User: The target is A-type ATP synthase subunit F from Candidatus Micrarchaeum acidiphilum ARMAN-2: MEFEKIAVVGEPELVLGFKLIGIGDVFMEKDDSAVERLFSLIESKGYGLIMASESIRPHLQPASLKLIDTSLKPLVVFIPLPGENEEQESVEKLAKRVLGVDIQKLK

The starting minibinder is: EDEVRALAKDVLRKFAEPPDPDDVEDLLDEFVDVLDKLEDEDDELSKNMYSAMEAVFKAYIKRIKSQ

Co-folded model of the target and the binder:
Amino acid sequence: MEFEKIAVVGEPELVLGFKLIGIGDVFMEKDDSAVERLFSLIESKGYGLIMASESIRPHLQPASLKLIDTSLKPLVVFIPLPGENEEQESVEKLAKRVLGVDIQKLK
Amino acid sequence: EDEVRALAKDVLRKFAEPPDPDDVEDLLDEFVDVLDKLEDEDDELSKNMYSAMEAVFKAYIKRIKSQ
């Protein structure tokens, strides 16, 4: 079976880590350049998952954000930069909250 | 350490495919296992991957719920 490709767009501290683990399509871009890159990747139709820095979100038009939020392919995800961990929910708590409720609604 | 990050990449690739309701529970179980292992790591790469996987997890669930 073939797997869809993954792309990452954002600041160096976000994208370099993913490049090191073997994700080949990483793009160090920001502001308007990152917006252009993001839409180019979406329009290419070659990706199943696009990870984009949260810093890109304010540069997107509301209509574009709605299209991104409803996209099934690619799945476009905005990722906060790793910073302070003060507000970060534990992995175990998040997974239990989501697995127990949201999975059953998928049926 | 490098083993955990490779596992995280493999799980992320599974989320890059179109969702399959029959596989969701197993996929989410794999996701939880990898997130738990990443939480035990203290390096910057593992922290970045944790944040990315958390966001993917939330986005995937949101998409499934919107049906």

Where does it sit?

Expert: Its three helices cover a largely hydrophobic site. Helices 1 and 3 meet target Ile21, helix 3 crosses target Phe18, Val77 and Ile79, and helices 2 and 3 hold the target's C-terminal stretch from Val91 to Leu106. None of these binders has been made or assayed; all structures and binding effects are predictions. Each mutant is compared with the template, the best design so far.

User: What does p.Asp29Val + p.Val32Asp + p.Met49Phe + p.Ser51Asn do to the binder?

Expert: It is predicted to be helpful and becomes the template. Binder Val29 reaches target Leu106 and Lys107, where aspartate had no steady partner. Binder Asp32 trades valine's faint contacts for target Ile103 and a salt bridge to Lys107. Binder Phe49 keeps methionine's partners, target Phe18 and Ile21, while binder Asn51 hydrogen-bonds to target Asn85. Better matching of polar and nonpolar groups may explain the gain, but no swap can be singled out.

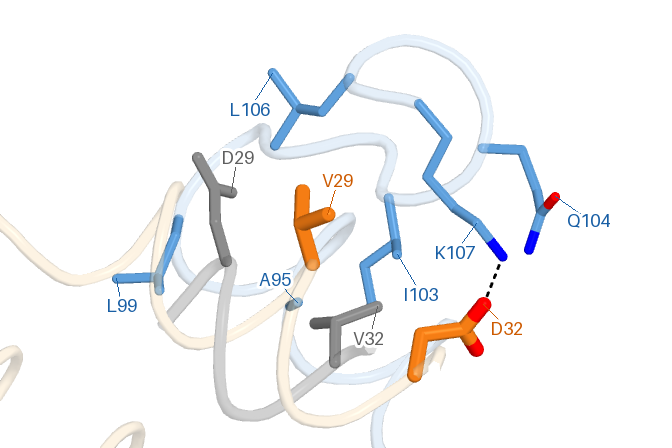
Binder p.Val32Asp and p.Asp29Val near target Ile103, Leu106 and Lys107, with old side chains gray, new ones orange and target residues blue. In every panel, a dashed line is a polar contact in that particular model; only those that persist from model to model count as bonds in the text.

User: What about p.Ala55Ile?

Expert: Computed binding goes down. Binder Ala55 rests against target Val77, whereas isoleucine meets target Ile79 and Pro80. Binder Lys9 also loses its hydrogen bond to the backbone of target Ile21. The branched side chain may be too bulky to let helix 3 settle against the strand.

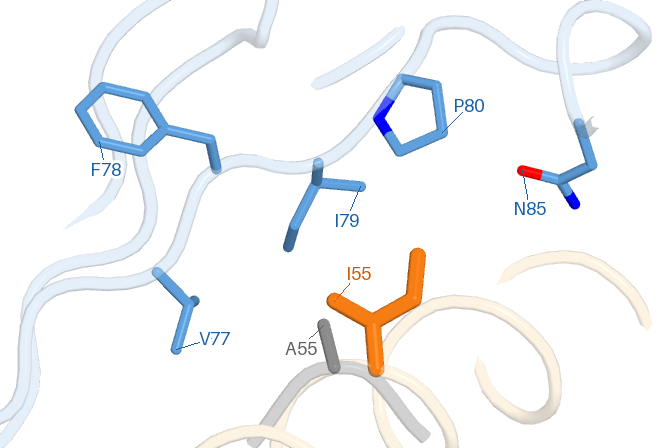
Binder p.Ala55Ile beside target Val77, Ile79 and Pro80.

User: And p.Phe49Leu + p.Asn51Asp + p.Ala52Asp?

Expert: This mutant is far less likely to bind, by the model, and its pose shifts. Binder Leu49 retains target Phe18 and Ile21, but binder Asp51 gives up asparagine's contacts with target Pro80 and Asn85. Binder Asp52 puts a charge against target Phe18 and Ile79, a plausible cost since neither can replace the water around a carboxylate.

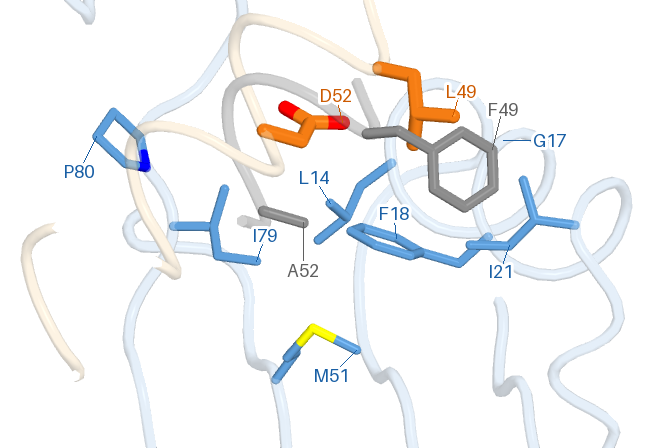
Binder p.Phe49Leu and p.Ala52Asp near target Phe18, Ile21 and Ile79.

User: How does p.Pro18Trp fare?

Expert: It is inferior by the score. Binder Pro18, in the loop after helix 1, leans on target Lys73; tryptophan finds no lasting partner, and the binder shifts position. Proline's rigidity may help shape this loop.

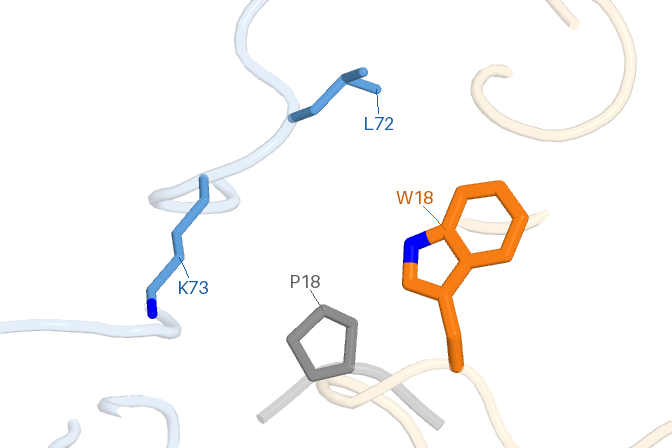
Binder p.Pro18Trp beside target Leu72 and Lys73.

User: What happens with p.Arg5Tyr?

Expert: It is expected to enhance affinity and is carried forward. In the template, binder Arg5 has no steady target contact, and tyrosine only grazes target Ile21. Elsewhere, binder Leu12, Phe15 and Leu28 gain target Met51, Leu49 and Ala95, respectively. The tyrosine's own contact is too faint to explain the result.

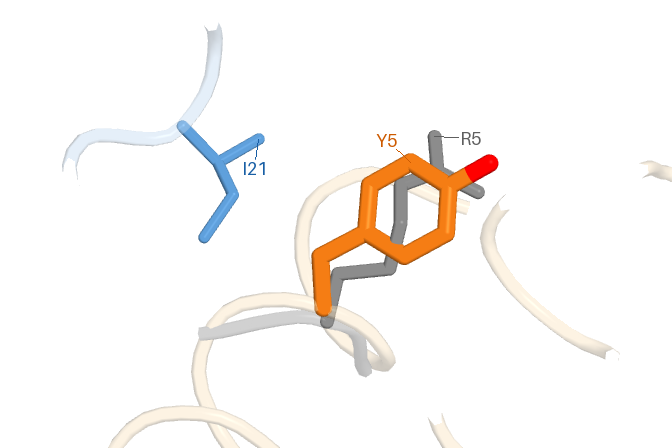
Binder p.Arg5Tyr near target Ile21.

User: And p.Glu25Pro + p.Lys58Arg + p.Tyr60Phe?

Expert: The mutant is superior by the score and takes over as the template. Binder Pro25 keeps target Val101 but lets go of Leu106. Binder Arg58, like lysine, touches target Leu94 and hydrogen-bonds to the Glu89 backbone, though it drops the hydrogen bond to Gln88. Binder Phe60 adds target Leu75 to Leu72. Removing a hydroxyl may suit those leucines, and proline may steady the start of helix 2, but their contributions cannot be separated.

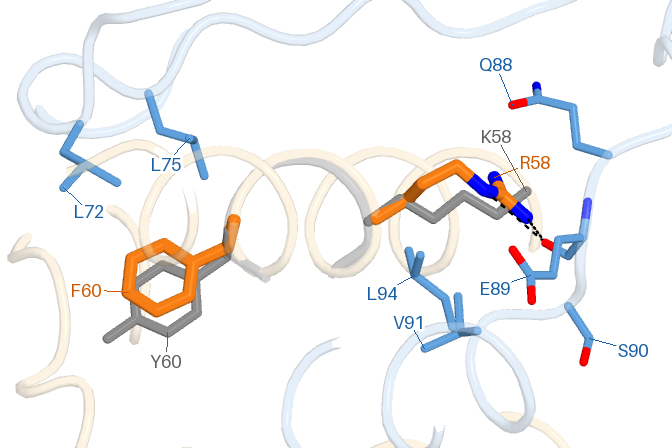
Binder p.Lys58Arg and p.Tyr60Phe with target Leu72, Leu75, Gln88, Glu89 and Leu94.

User: What of p.Val29Tyr + p.Asp32Phe + p.Asp33Trp + p.Arg63Ala?

Expert: Computed binding goes down sharply. Binder Arg63 forms a salt bridge with target Asp69 and hydrogen-bonds to the backbones of target Ile68, Asp69, Ser71 and Val76; alanine keeps only a contact with target Leu72. Binder Tyr29, Phe32 and Trp33 all lose target Lys107, which both aspartates had bridged. New hydrophobic contacts from binder Phe32 apparently cannot offset these losses.

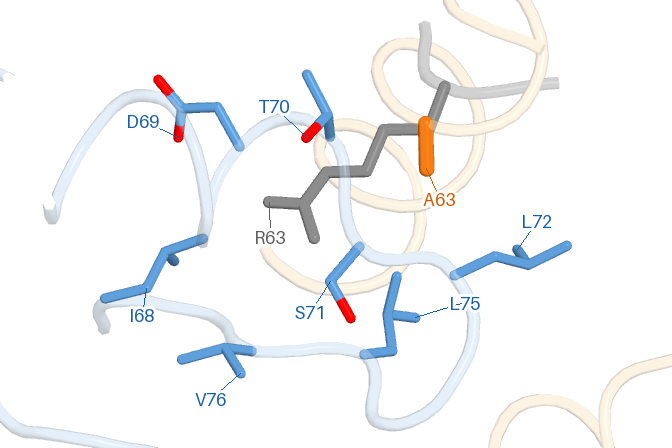
Binder p.Arg63Ala beside target Ile68, Asp69, Ser71, Leu72 and Val76.

User: How about p.Asp32Asn + p.Asp36Val + p.Ala52Thr + p.Val56Asp?

Expert: It is predicted to be very harmful. The model cannot place this mutant reliably, so its contacts are unknown. In the template, binder Val56 lies against target Leu49 and Val77, a poor setting for a charge, and binder Ala52 against target Ile79. Binder Asp32 pairs with target Lys107, which binder Asp36 just brushes. Burying one charge and removing others could both matter.

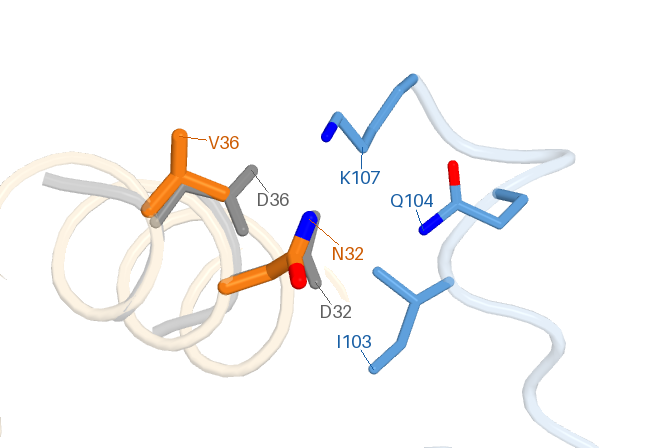
Binder p.Asp32Asn and p.Asp36Val, overlaid on the template's pose, near target Ile103, Gln104 and Lys107.

User: What does p.Ala8Phe do?

Expert: It is expected to reduce affinity. Binder Ala8 has no steady partner, while phenylalanine reaches target Phe18 and Ile21. However, binder Leu45 loses those same residues, and binder Glu44 loses target Glu13. The new ring seems to compete with helix 3 for an occupied patch.

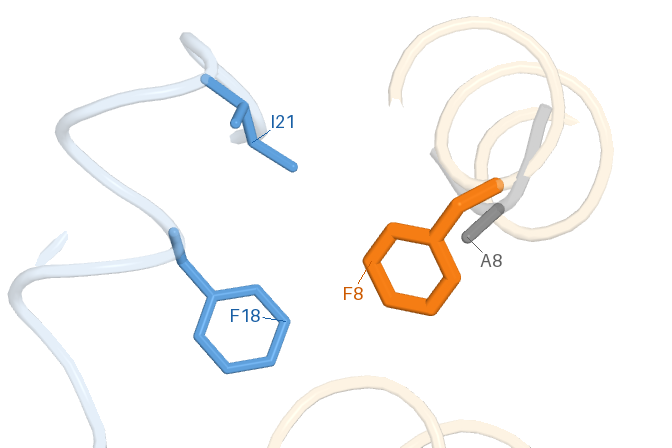
Binder p.Ala8Phe beside target Phe18 and Ile21.

User: And p.Asn51Gln + p.Ala52Val + p.Glu54Trp + p.Ile61Phe?

Expert: This one is far inferior by the score. Binder Gln51 hydrogen-bonds to target Gln88 in place of Asn85 and the Pro80 backbone. Binder Val52 adds target Phe18, and binder Trp54 spreads from target Val91 across Gln88 to Ser90. Binder Phe61 keeps target Leu94, Val98 and Leu99 but loses Ala95. Enlarging all these side chains together may spoil the fit of helix 3.

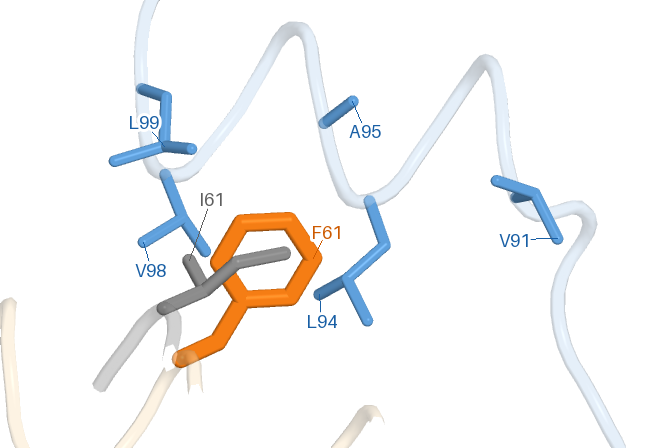
Binder p.Ile61Phe among target Leu94, Ala95, Val98 and Leu99.

User: What about p.Ala16Gln + p.Phe31Ile + p.Asp32Leu + p.Lys65Glu?

Expert: The model makes it much less likely to bind. Binder Gln16 gains a hydrogen bond to the target Lys5 backbone, and binder Glu65 a salt bridge with target Arg97. But binder Ile31 no longer reaches target Val91, and binder Leu32 cannot pair with target Lys107. A looser hold by helix 2 may outweigh the gains.

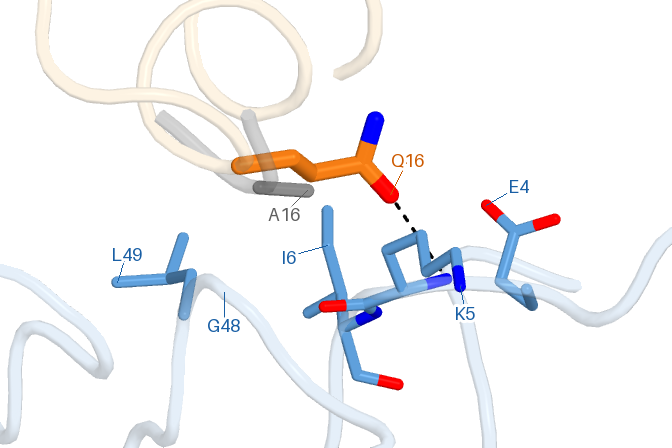
Binder p.Ala16Gln near target Glu4, Lys5 and Ile6.

User: How does p.Glu44Asp + p.Leu45Phe + p.Val56Tyr + p.Gln67Val come out?

Expert: It is expected to reduce affinity greatly. The shorter binder Asp44 loses target Glu13, and binder Val67 loses target Leu72 and a hydrogen bond to the Thr70 backbone. Binder Phe45 keeps leucine's partners, while binder Tyr56 adds target Leu75 as binder Phe15 loses it. Crowding by the rings is possible but unproven.

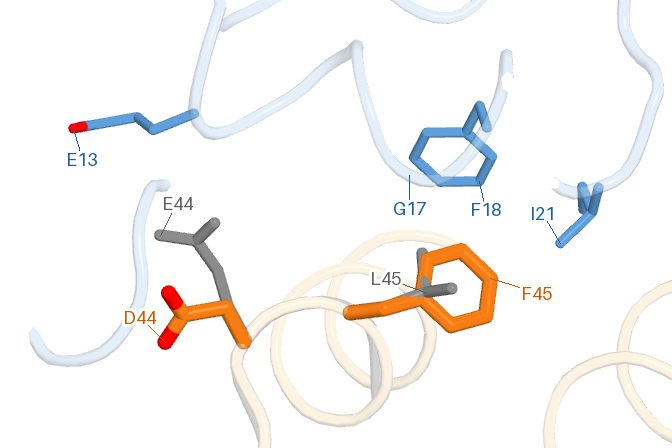
Binder p.Leu45Phe and p.Glu44Asp near target Glu13, Gly17, Phe18 and Ile21.

User: And p.Phe31Ala + p.Asp40Lys + p.Glu41Gln + p.Leu45Gln?

Expert: Computed binding goes down steeply. Binder Ala31 loses target Val91. Binder Gln45 hydrogen-bonds to the target Gly17 backbone but abandons Phe18 and Ile21, which leucine covered. Binder positions 40 and 41 have no steady partner before or after, so lost hydrophobic contact is the likelier cause.

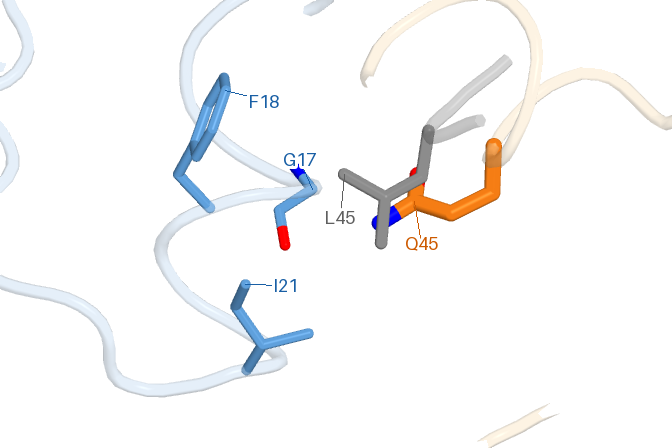
Binder p.Leu45Gln beside target Gly17, Phe18 and Ile21.

User: What happens with p.Asp36Lys + p.Glu44Arg + p.Glu54Lys?

Expert: These charge reversals are predicted to be strongly harmful. Binder Lys36 gains a salt bridge with target Glu92 but sits close to the like charge of target Lys107. Binder Arg44 still touches target Glu13, while binder Lys54 only skims target Val91, which glutamate lay against. Repulsion may contribute, though the contacts hardly explain so large a drop.

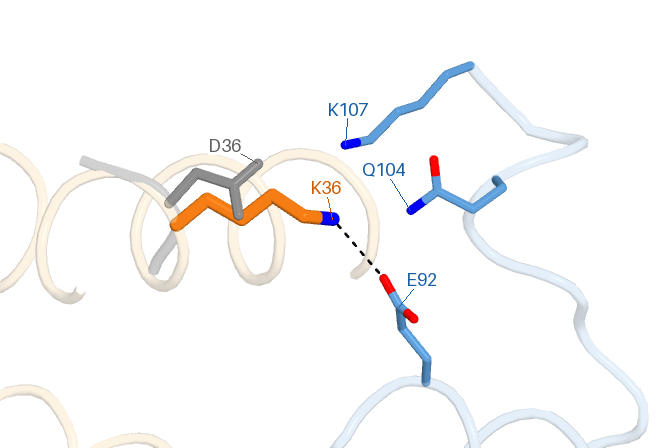
Binder p.Asp36Lys near target Glu92 and Lys107.

User: What about p.Phe15Leu + p.Ala55Gly + p.Gln67Arg?

Expert: The mutant is markedly inferior by the score. Binder Leu15 keeps only a trace of phenylalanine's contact with target Leu75, and binder Gly55 loses target Val77. Binder Arg67 retains target Leu72 but not the hydrogen bond to Thr70. The smaller side chains may leave gaps, and glycine tends to destabilize helices.

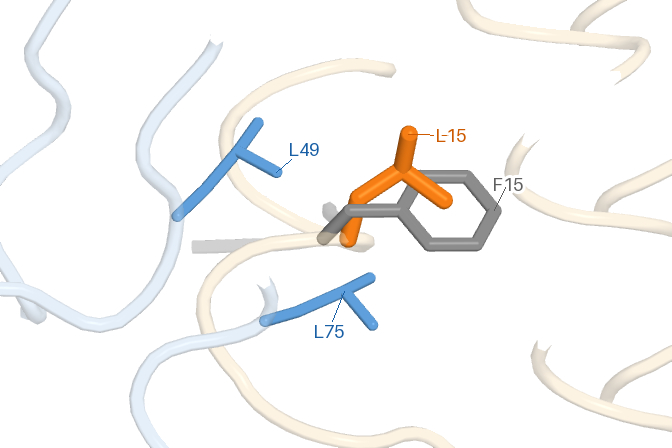
Binder p.Phe15Leu near target Leu49 and Leu75.

User: And p.Phe15Tyr?

Expert: It is expected to reduce affinity substantially. Binder Tyr15 scarcely reaches target Leu75, where phenylalanine sits steadily, and helix 2 loses contacts with target Val91, Ala95 and Val101. As leucine also loosens the contact at this position, it seems to need both the ring's shape and a nonpolar tip.

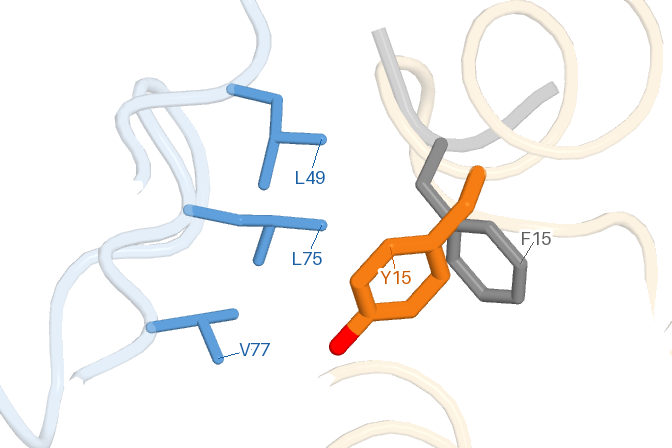
Binder p.Phe15Tyr near target Leu49, Leu75 and Val77.

User: What does p.Glu17Ala do?

Expert: It leaves the binder far less likely to bind, by the model. Binder Glu17 lies against target Glu4, which alanine hardly touches, and neighboring binder Phe15 and Pro18 lose target Leu75 and Lys73. Two glutamates make no salt bridge, so the effect may involve loop shape; the contacts leave its size unexplained.

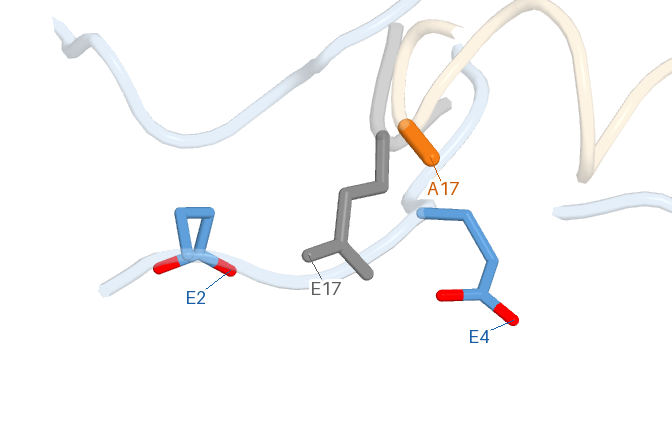
Binder p.Glu17Ala near target Glu2 and Glu4.

User: Which design is best overall, and what does this target want?

Expert: The best carries p.Arg5Tyr + p.Glu25Pro + p.Asp29Val + p.Val32Asp + p.Met49Phe + p.Ser51Asn + p.Lys58Arg + p.Tyr60Phe. It is far superior to the start by the score, with a confidently predicted interface: EDEVYALAKDVLRKFAEPPDPDDVPDLLVEFDDVLDKLEDEDDELSKNFYNAMEAVFRAFIKRIKSQ

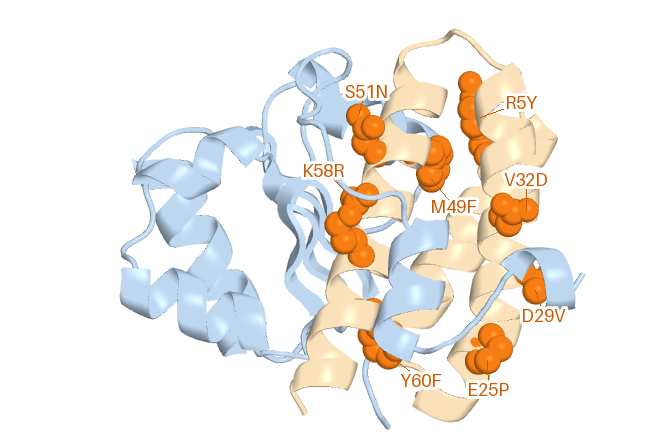
The final complex, with the target pale blue, the binder pale orange and side chains that differ from the start as orange spheres.

The predictions favor a closely fitted hydrophobic center: binder Leu45 and Phe49 over target Phe18 and Ile21, small binder Ala52 and Ala55 with Val56 against the strands, and binder Phe15 and Phe60 on target Leu75. Binder Leu28, Phe31 and Ile61 cover the nonpolar face of the target's C-terminal stretch.

Around that center they favor specific polar partners: binder Asp32 and Asp33 for target Lys107, binder Asn51 for target Pro80 and Asn85, and binder Arg63 for target Asp69 and the nearby backbone. Many of these preferences rest on combined swaps, so they are tentative. Single swaps support binder Tyr5, Ala8, Phe15, Glu17, Pro18 and Ala55.

The predictions argue against charges at binder positions 52 and 56, extra bulk at 8 and 55, a hydroxyl on the ring at 15, and giving up the acidic partners of target Lys107.